# Editing a minibinder against a sensor histidine kinase

The target is a sensor histidine kinase from Euryarchaeota, possibly a single domain of it.

Target sequence: MATIDFADYTRNLLDFLSKSYFMESKSIKLNSKIGNVYLGMDTAMPLGMIINELVSNSLKHGFQNAVEGNVNVTLELNGNEFTLEVSDDGIGFPENVDFRKTTSLGLQLVTTLVDQINGTIELERTRGTSFKIHFKELKCKVKV

Starting binder: MSFLKLFKVKITEENLKSFIKMIRRAAKIVKEENKDSSESAEEYLKYYDELIEAVEEIYKEQNQ

Predicted structure:
Amino acid sequence: MATIDFADYTRNLLDFLSKSYFMESKSIKLNSKIGNVYLGMDTAMPLGMIINELVSNSLKHGFQNAVEGNVNVTLELNGNEFTLEVSDDGIGFPENVDFRKTTSLGLQLVTTLVDQINGTIELERTRGTSFKIHFKELKCKVKV
Amino acid sequence: MSFLKLFKVKITEENLKSFIKMIRRAAKIVKEENKDSSESAEEYLKYYDELIEAVEEIYKEQNQ
């Protein structure tokens, strides 16, 4: 059964996004801190989509008047529960907007994907924007 | 949707079916929650169709 080296996948994804959103006048670093985590494709695909949408949002909206900043992607396992965090140190998510009720295409997809993997998602606005997603890995099919 | 190609393993028929079901469920939710916002919902549904087409193309390329 094929499993995904998610640290490697995420590094490659962030490299792809860095090239896609390159801005010569800005120095925005995309960082990942993911341990030795291997996930089945049925979990890795929705997580990849979630990371893609959230990092793209940070790059599109988080640093409008900044010349430098950071976007961080971390994945930690505590017991049998994973915590994925996608955060930036930009201007922060708008205070008057409930991200669960937004008409944003990307955020509606994110919330739907989190629900489909039986996870939860929360937003923190203290120093920029941080989305924290808690989930347990869906069963992998060993023979697939 | 080239970021879907960054997975370095072959997508099985079962992975493809699971992904399509996941996206179609998301599309159904968008239709139900946005009936009165027709133009915005149409953009979402088009994006979801593009996601499905992208993963189908990857699967086809891996099996050609």
């Amino acid at each position: 059964m094929a499993t995904i080296d998610f640290a490697d996948y995420t590094r490659n994804l962030l490299d792809f996004l860095s090239k896609s959103y390159f801005m010569e006048s800005k120095s925005i670093k995309l960082n990942s801190k993911i341990g030795n985590v291997y996930l089945g494709m049925d979990t890795a695909m929705p997580l990849g989509m979630i990371i893609n949408e959230l990092v793209s949002n940070s790059l599109k909206h988080g640093f409008q008047n900044a010349v430098e900043g950071n976007v961080n992607v971390t994945l930690e396992l505590n017991g049998n529960e994973f915590t994925l965090e996608v955060s930036d140190d930009g201007i922060g998510f708008p205070e008057n907007v409930d991200f669960r009720k937004t008409t944003s295409l990307g955020l509606q997809l994110v919330t739907t994907l989190v629900d489909q993997i039986n996870g939860t998602i929360e937003l923190e606005r203290t120093r920029g924007t941080s989305f924290k997603i808690h989930f347990k890995e869906l069963k992998c099919k060993v023979k697939v | 949707m080239s970021f879907l190609k960054l997975f370095k393993v072959k997508i099985t028929e079962e992975n493809l079916k699971s992904f399509i079901k996941m996206i179609r469920r998301a599309a159904k939710i968008v239709k139900e929650e946005n009936k009165d916002s027709s133009e915005s919902a149409e953009e979402y549904l088009k994006y979801y169709d593009e996601l499905i087409e992208a993963v189908e193309e990857i699967y086809k390329e891996q099996n050609q």

Nothing here was tested at the bench: all structures and effects on binding are a model's predictions.

## The first helix and nearby contacts

The first mutant makes the edits F3A, V9F and L51K in the starting binder, which serves as the reference until another design outranks it. Binder F3 rests against target L13, F16, M49 and N52, binder V9 meets target A2 and I4, and binder L51 grazes target M49 and L109. The mutant ranks lower and cannot be placed reliably on the target. Removing the ring may cost nonpolar contact, but any of the edits could be responsible.

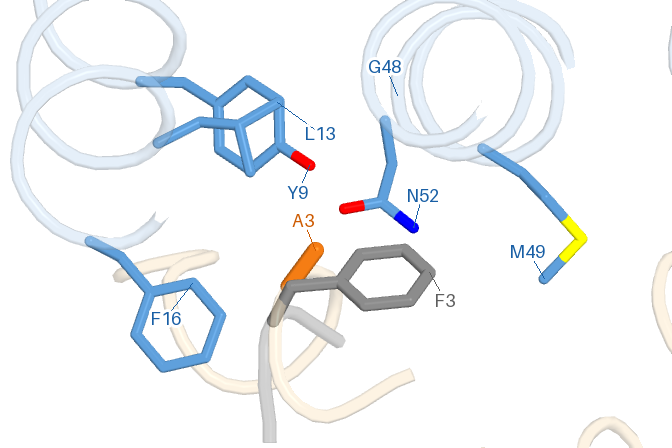
F3A beside target Y9, L13, F16, G48, M49 and N52, with the old side chain gray, the new one orange and target residues blue. In every panel, a dashed line is a polar contact in that particular model; a bond that most other predictions lack is treated as absent in the text.

F3N alone replaces the same ring with a small polar amide. This is predicted to destabilize the complex greatly, leaving no dependable binding geometry. Asparagine probably covers target L13, F16 and M49 poorly, and it is costly to bury without hydrogen-bond partners.

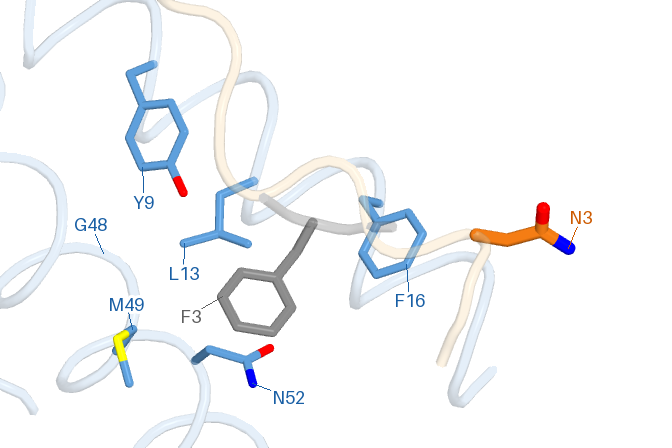
F3N, overlaid on the reference's pose, near target L13, F16, M49 and N52.

M22L and V30I alter the second helix. Binder M22 contacts target P46, L113 and Q116, with a backbone hydrogen bond to Q116, while binder V30 skims target Q108. The pair is predicted to diminish binding, and the pose becomes uncertain. Branched leucine may fit less well than flexible methionine, though V30I could equally be the cause.

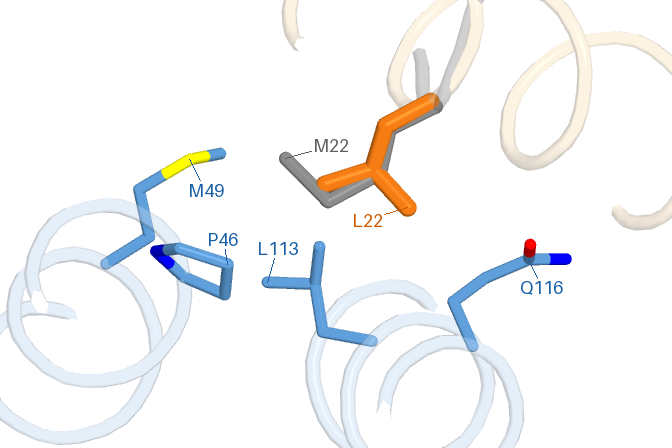
M22L among target P46, M49, L113 and Q116.

The next mutant combines F3L, K8E and Y44V. Besides the F3 ring, these replace binder K8, which forms a salt bridge with target D8, and binder Y44, which lies against target L105 and Q108 and hydrogen-bonds to the backbone of target S104 and L105. It ranks far lower, with no trustworthy pose. Losing aromatic surface and putting an acid near target D8 are both plausible causes.

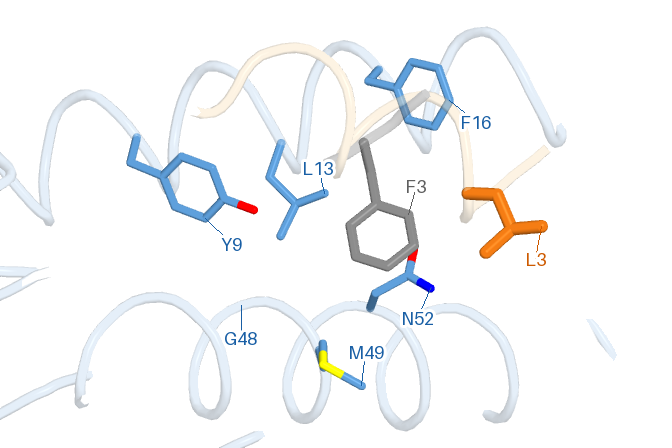
F3L, overlaid on the reference's pose, near target L13, F16, M49 and N52.

K8F changes only the loop lysine paired with target D8. It is predicted to destabilize the complex, and the binder's placement is unresolved. A bulky, uncharged ring may suit this polar spot poorly, although that does not show the salt bridge to be essential.

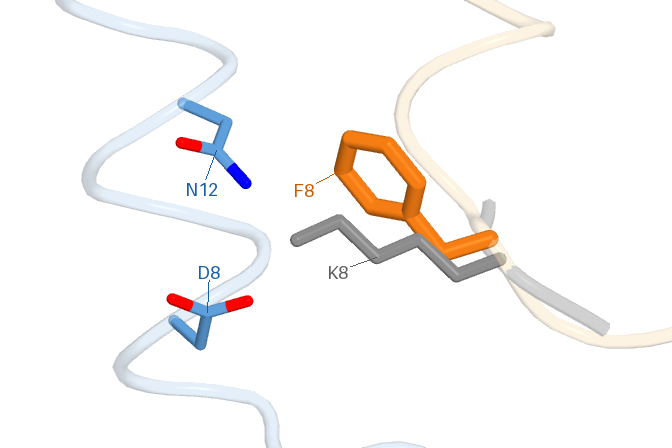
K8F near target D8 and N12.

## Around the target's methionines

F19L trims a ring in the binder's second helix that covers target M45 and M49. The ranking is essentially unchanged, and the reference stays. Leucine still reaches target M45 but not M49. Binder V30 settles against target Q108, while binder Y44 loses that contact and its hydrogen bond to target L105. A smaller nonpolar side chain appears sufficient here.

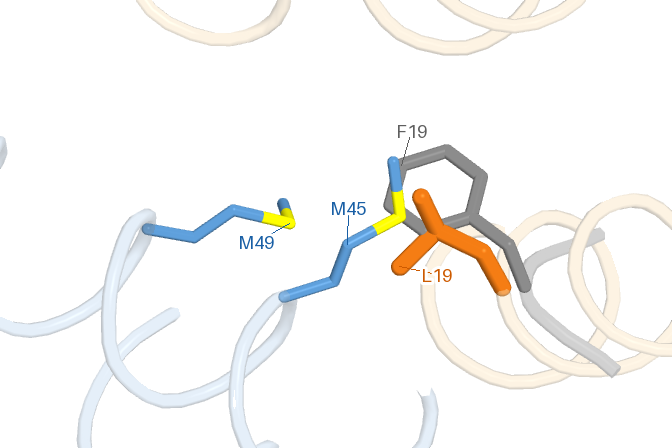
F19L beside target M45 and M49.

F7E comes with Y47F. Binder F7 nestles among target I4, Y9, M41, A44 and M45, and binder Y47 contacts target L105 and L109 while hydrogen-bonding to target E53. Predicted binding is sharply diminished, and no credible pose emerges. Burying a charge in a nonpolar pocket is a likely penalty, but the loss of the tyrosine hydroxyl may also count.

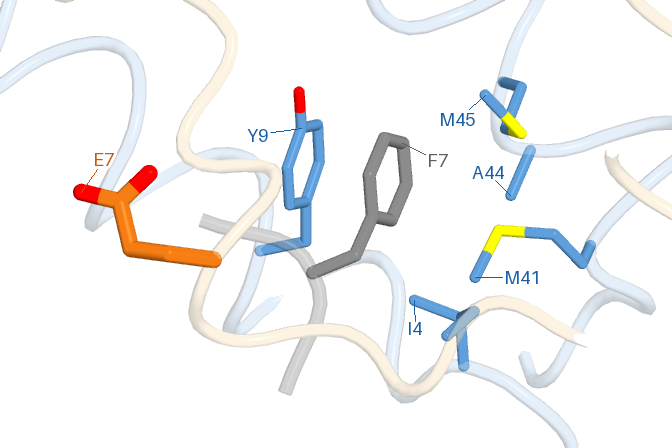
F7E, overlaid on the reference's pose, among target I4, Y9, M41, A44 and M45.

N15Q lengthens a binder amide that touches target M41 and hydrogen-bonds to target D42. The edit is predicted to stabilize the complex, and this mutant becomes the reference. Glutamine only brushes those residues, but binder L4 now meets target M45, binder V9 meets target M41, and binder F3 gains a backbone hydrogen bond with target Y9. The gain may come from this reseating, despite losses that include the salt bridge from binder K8.

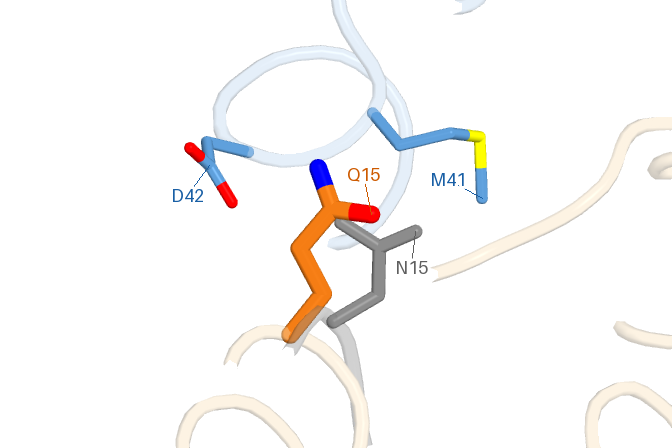
N15Q beside target M41 and D42.

M1Q and S37D fall in binder loops, where M1 just reaches target F16 and S37 has no lasting target contact. Together they are predicted to boost binding, and both join N15Q in the reference. The new residues make no added contacts, and binder I29 loses touch with target T112. The contacts do not explain the improvement.

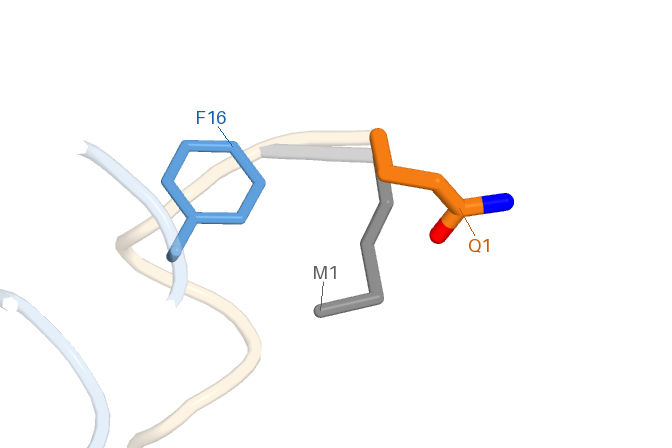
M1Q near target F16.

## The third helix and the interface rim

K10T, N34D and Y47W arrive together. In the current reference, binder K10 grazes target A2, binder N34 hydrogen-bonds to target Q108, and binder Y47 hydrogen-bonds to target N52 and E53. The mutant ranks much lower and has no reliable docked arrangement. Tryptophan may be too bulky to reproduce the tyrosine's bonds, but its effect is not isolated.

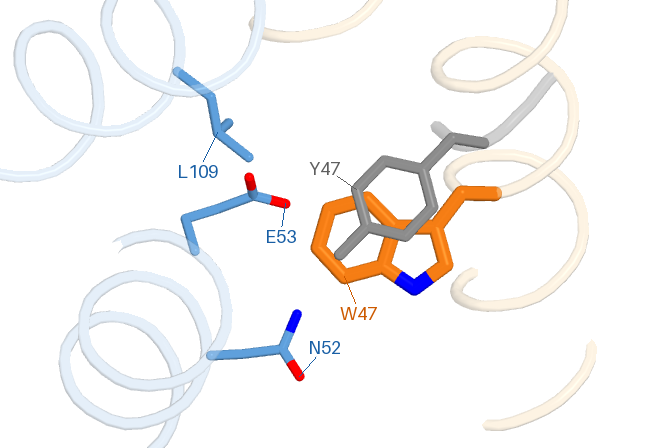
Y47W near target N52, E53 and L109.

Y47K replaces that same tyrosine, accompanied by V30I at a valine lightly touching target L105 and Q108. The predicted result is a strongly destabilized complex. Binder K47 forms a salt bridge with target E53, and binder I30 presses against target Q108 and L109, while binder F3 loses its hydrogen bond with target Y9. Favorable-looking local contacts may thus come at the expense of fit elsewhere.

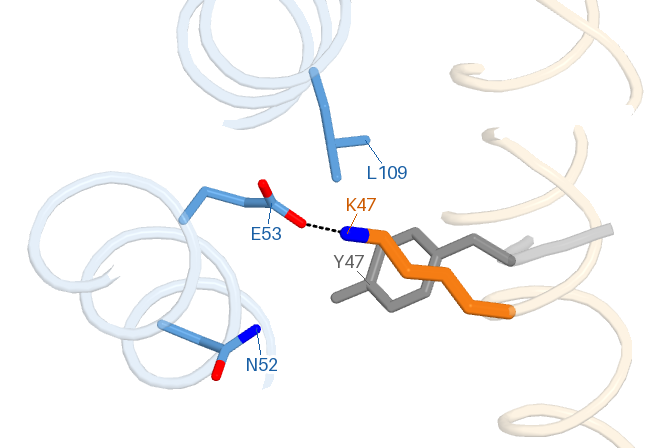
Y47K near target N52, E53 and L109.

L6H is paired with Y44A. Binder L6 lies against target Y9, L13 and F16, and binder Y44 now contacts target L105, G106 and L109 and hydrogen-bonds to target E53. This mutant ranks lower. Histidine keeps the leucine's partners and adds target N12, whereas alanine only skims target L105. Binder K8 regains its salt bridge, but binder V9 and I11 leave target M41. Reduced nonpolar contact may contribute, though neither edit can be singled out.

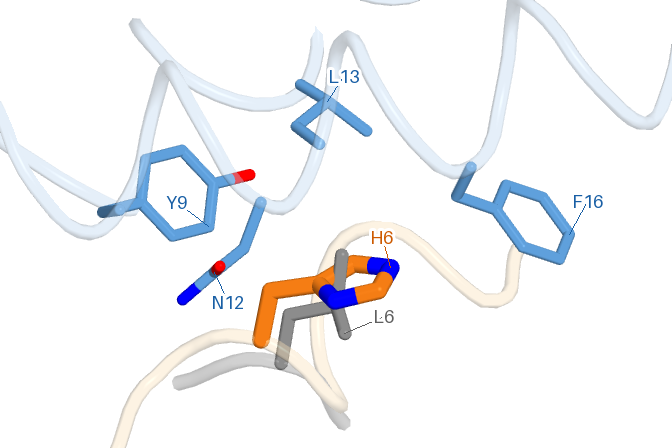
L6H among target Y9, N12, L13 and F16.

Q15E, S40R and Y48K each introduce a charge. Binder Q15 brushes target M1, M41 and D42, binder S40 grazes target L105, and binder Y48 rests on target L109. The combination is predicted to diminish binding greatly, and its pose is doubtful. Glutamate could repel target D42, while the new positive charges may sit poorly beside the target's leucines.

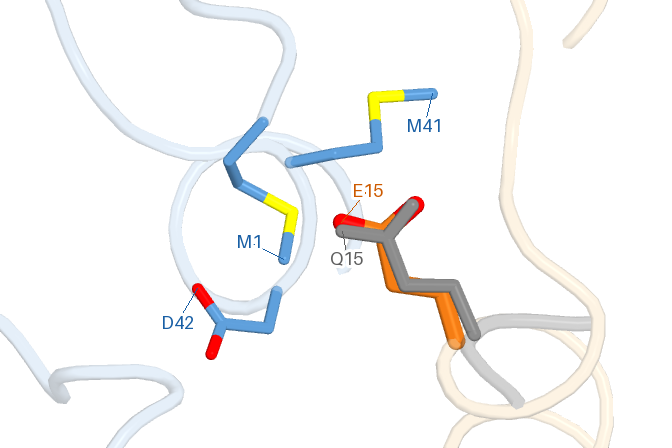
Q15E near target M1, M41 and D42.

## The connecting loop and helix contacts

V9G, Q15N and Y44A all shorten side chains. Binder V9 contacts target A2, I4 and M41, binder Q15 lightly touches target M1, M41 and D42, and binder Y44 spans target E53, L105, G106 and L109. The mutant ranks higher and becomes the reference, keeping M1Q and S37D. Glycine makes no lasting contact and alanine very little, but the restored asparagine rests on target M41. Binder K10 gains a hydrogen bond to the backbone of target T3, binder S2 meets target F16, and binder L6 shifts from target F16 toward N12. Glycine may let the loop settle differently, although the credit belongs to the whole set.

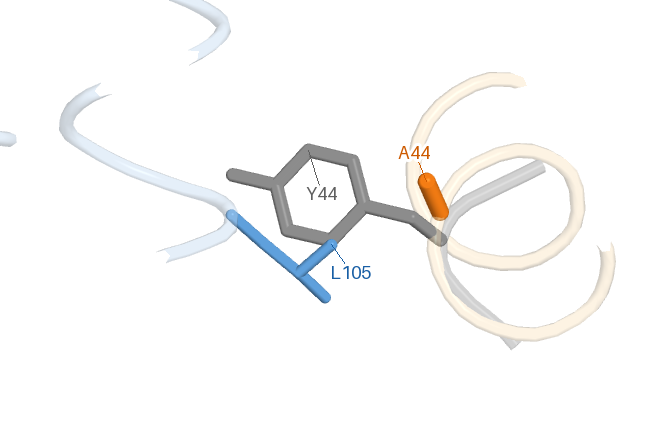
Y44A beside target L105, with the earlier binder overlaid on the mutant's pose.

L6H and Y47K are now combined with L51I. Binder L6 contacts target Y9, N12 and L13, binder Y47 hydrogen-bonds to target E53, and binder L51 skims target M49 and L109. Predicted binding stays about level, so the reference is retained. Histidine gives up target L13, lysine pairs with target E53, and isoleucine sits against target M49. Gains may offset losses, and neither L6H nor Y47K appears harmful in every setting.

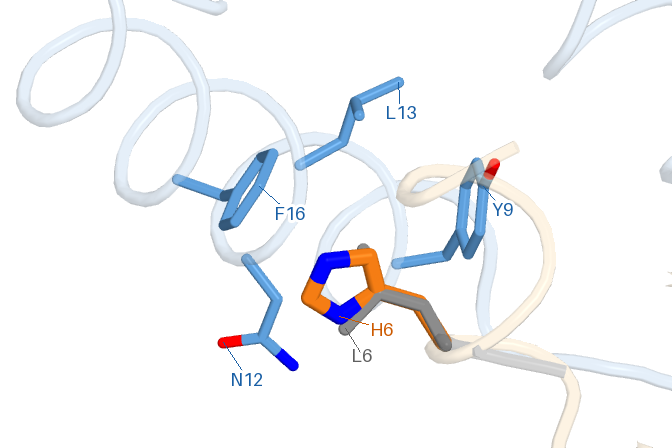
L6H among target Y9, N12, L13 and F16.

N15Q is applied alone to this reference, where the binder's asparagine rests on target M41. This time it is predicted to destabilize the complex severely. Glutamine hydrogen-bonds to target D42, and binder L4 gains contact with target M45 and M49, but the bond from binder K10 to target T3 and the contact between binder S2 and target F16 disappear. The longer amide seems to reseat the first helix and loop, which helped the starting binder but may undo the arrangement reached with G9 and A44.

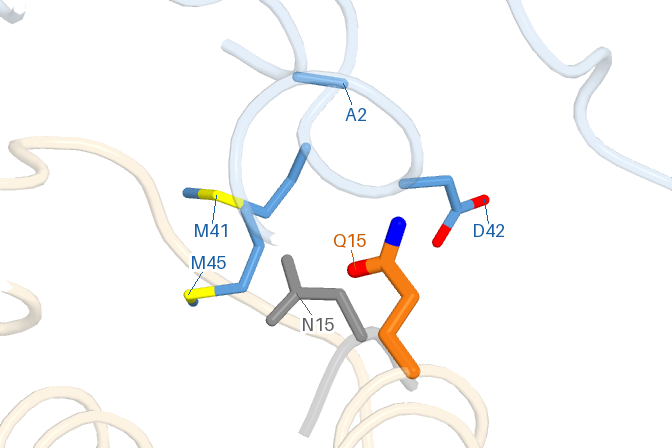
N15Q near target A2, M41, D42 and M45.

G9A, L16K and V30I change binder G9 and L16, neither in regular contact with the target, and binder V30, which grazes target Q108. The mutant ranks lower. Alanine brushes target A2, I4 and M41, lysine stays clear, and isoleucine meets target Q108 and T112. Binder K8 recovers its salt bridge, but binder K10 loses its hold on target T3 and M41. A shifted loop is a possible cause, though the other edits may contribute.

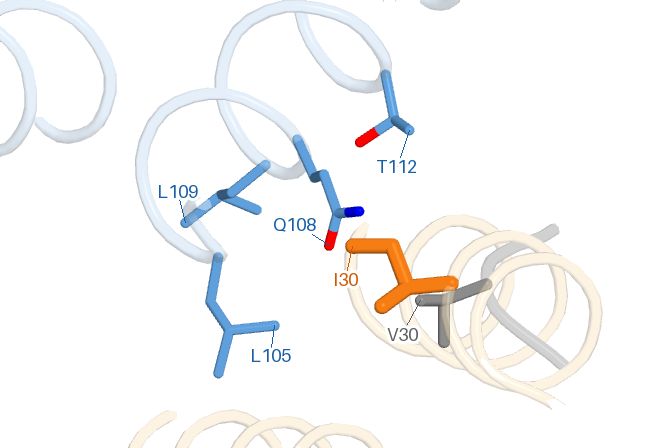
V30I near target L105, Q108, L109 and T112.

## What the target favors

The best design is the reference produced by V9G, Q15N and Y44A. It ranks far higher than the start and has a confidently modelled interface, with the net edits M1Q, V9G, S37D and Y44A.

Final binder: QSFLKLFKGKITEENLKSFIKMIRRAAKIVKEENKDDSESAEEALKYYDELIEAVEEIYKEQNQ

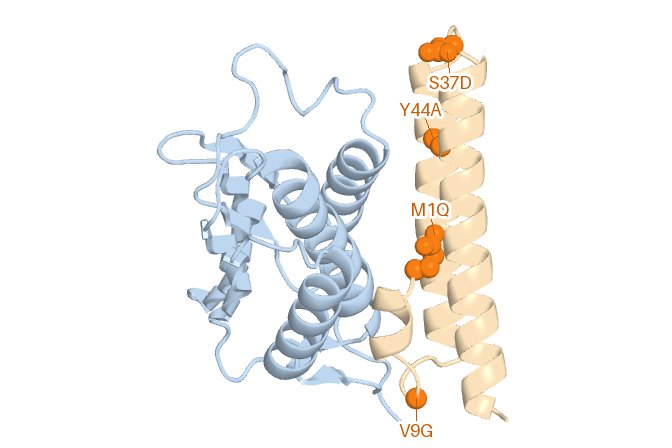
The final complex, with the target pale blue, the binder pale orange and side chains that differ from the start as orange spheres.

The predictions favor nonpolar coverage of the target's methionine-rich face. Binder F3 lies on target M49 and N52 and has the most direct evidence for needing a large hydrophobic side chain. Binder F7 fills the pocket around target Y9, M41 and M45. Binder F19 and I23 extend the coverage, and leucine is tolerated at 19 in the starting binder. Binder M22 against target P46 and L113, and binder Y48 against target L109, also carry the interface, though neither was edited alone.

At the rim, the predictions favor asparagine at binder position 15 when G9 and A44 are present, binder K10 reaching the backbone of target T3, and a partner for target E53 at binder position 47, preferably the original tyrosine. Binder position 44 needs no ring in this setting.

The clearest edits to avoid are a small polar residue at binder position 3, phenylalanine at 8, and glutamine at 15 in the final design. Charges at 7, 15 or 48 and isoleucine at 30 appear only in lower-ranked mutants, but always with other edits. An extra salt bridge or hydrogen bond is no guarantee of better predicted binding, so each edit must be judged in the binder that carries it.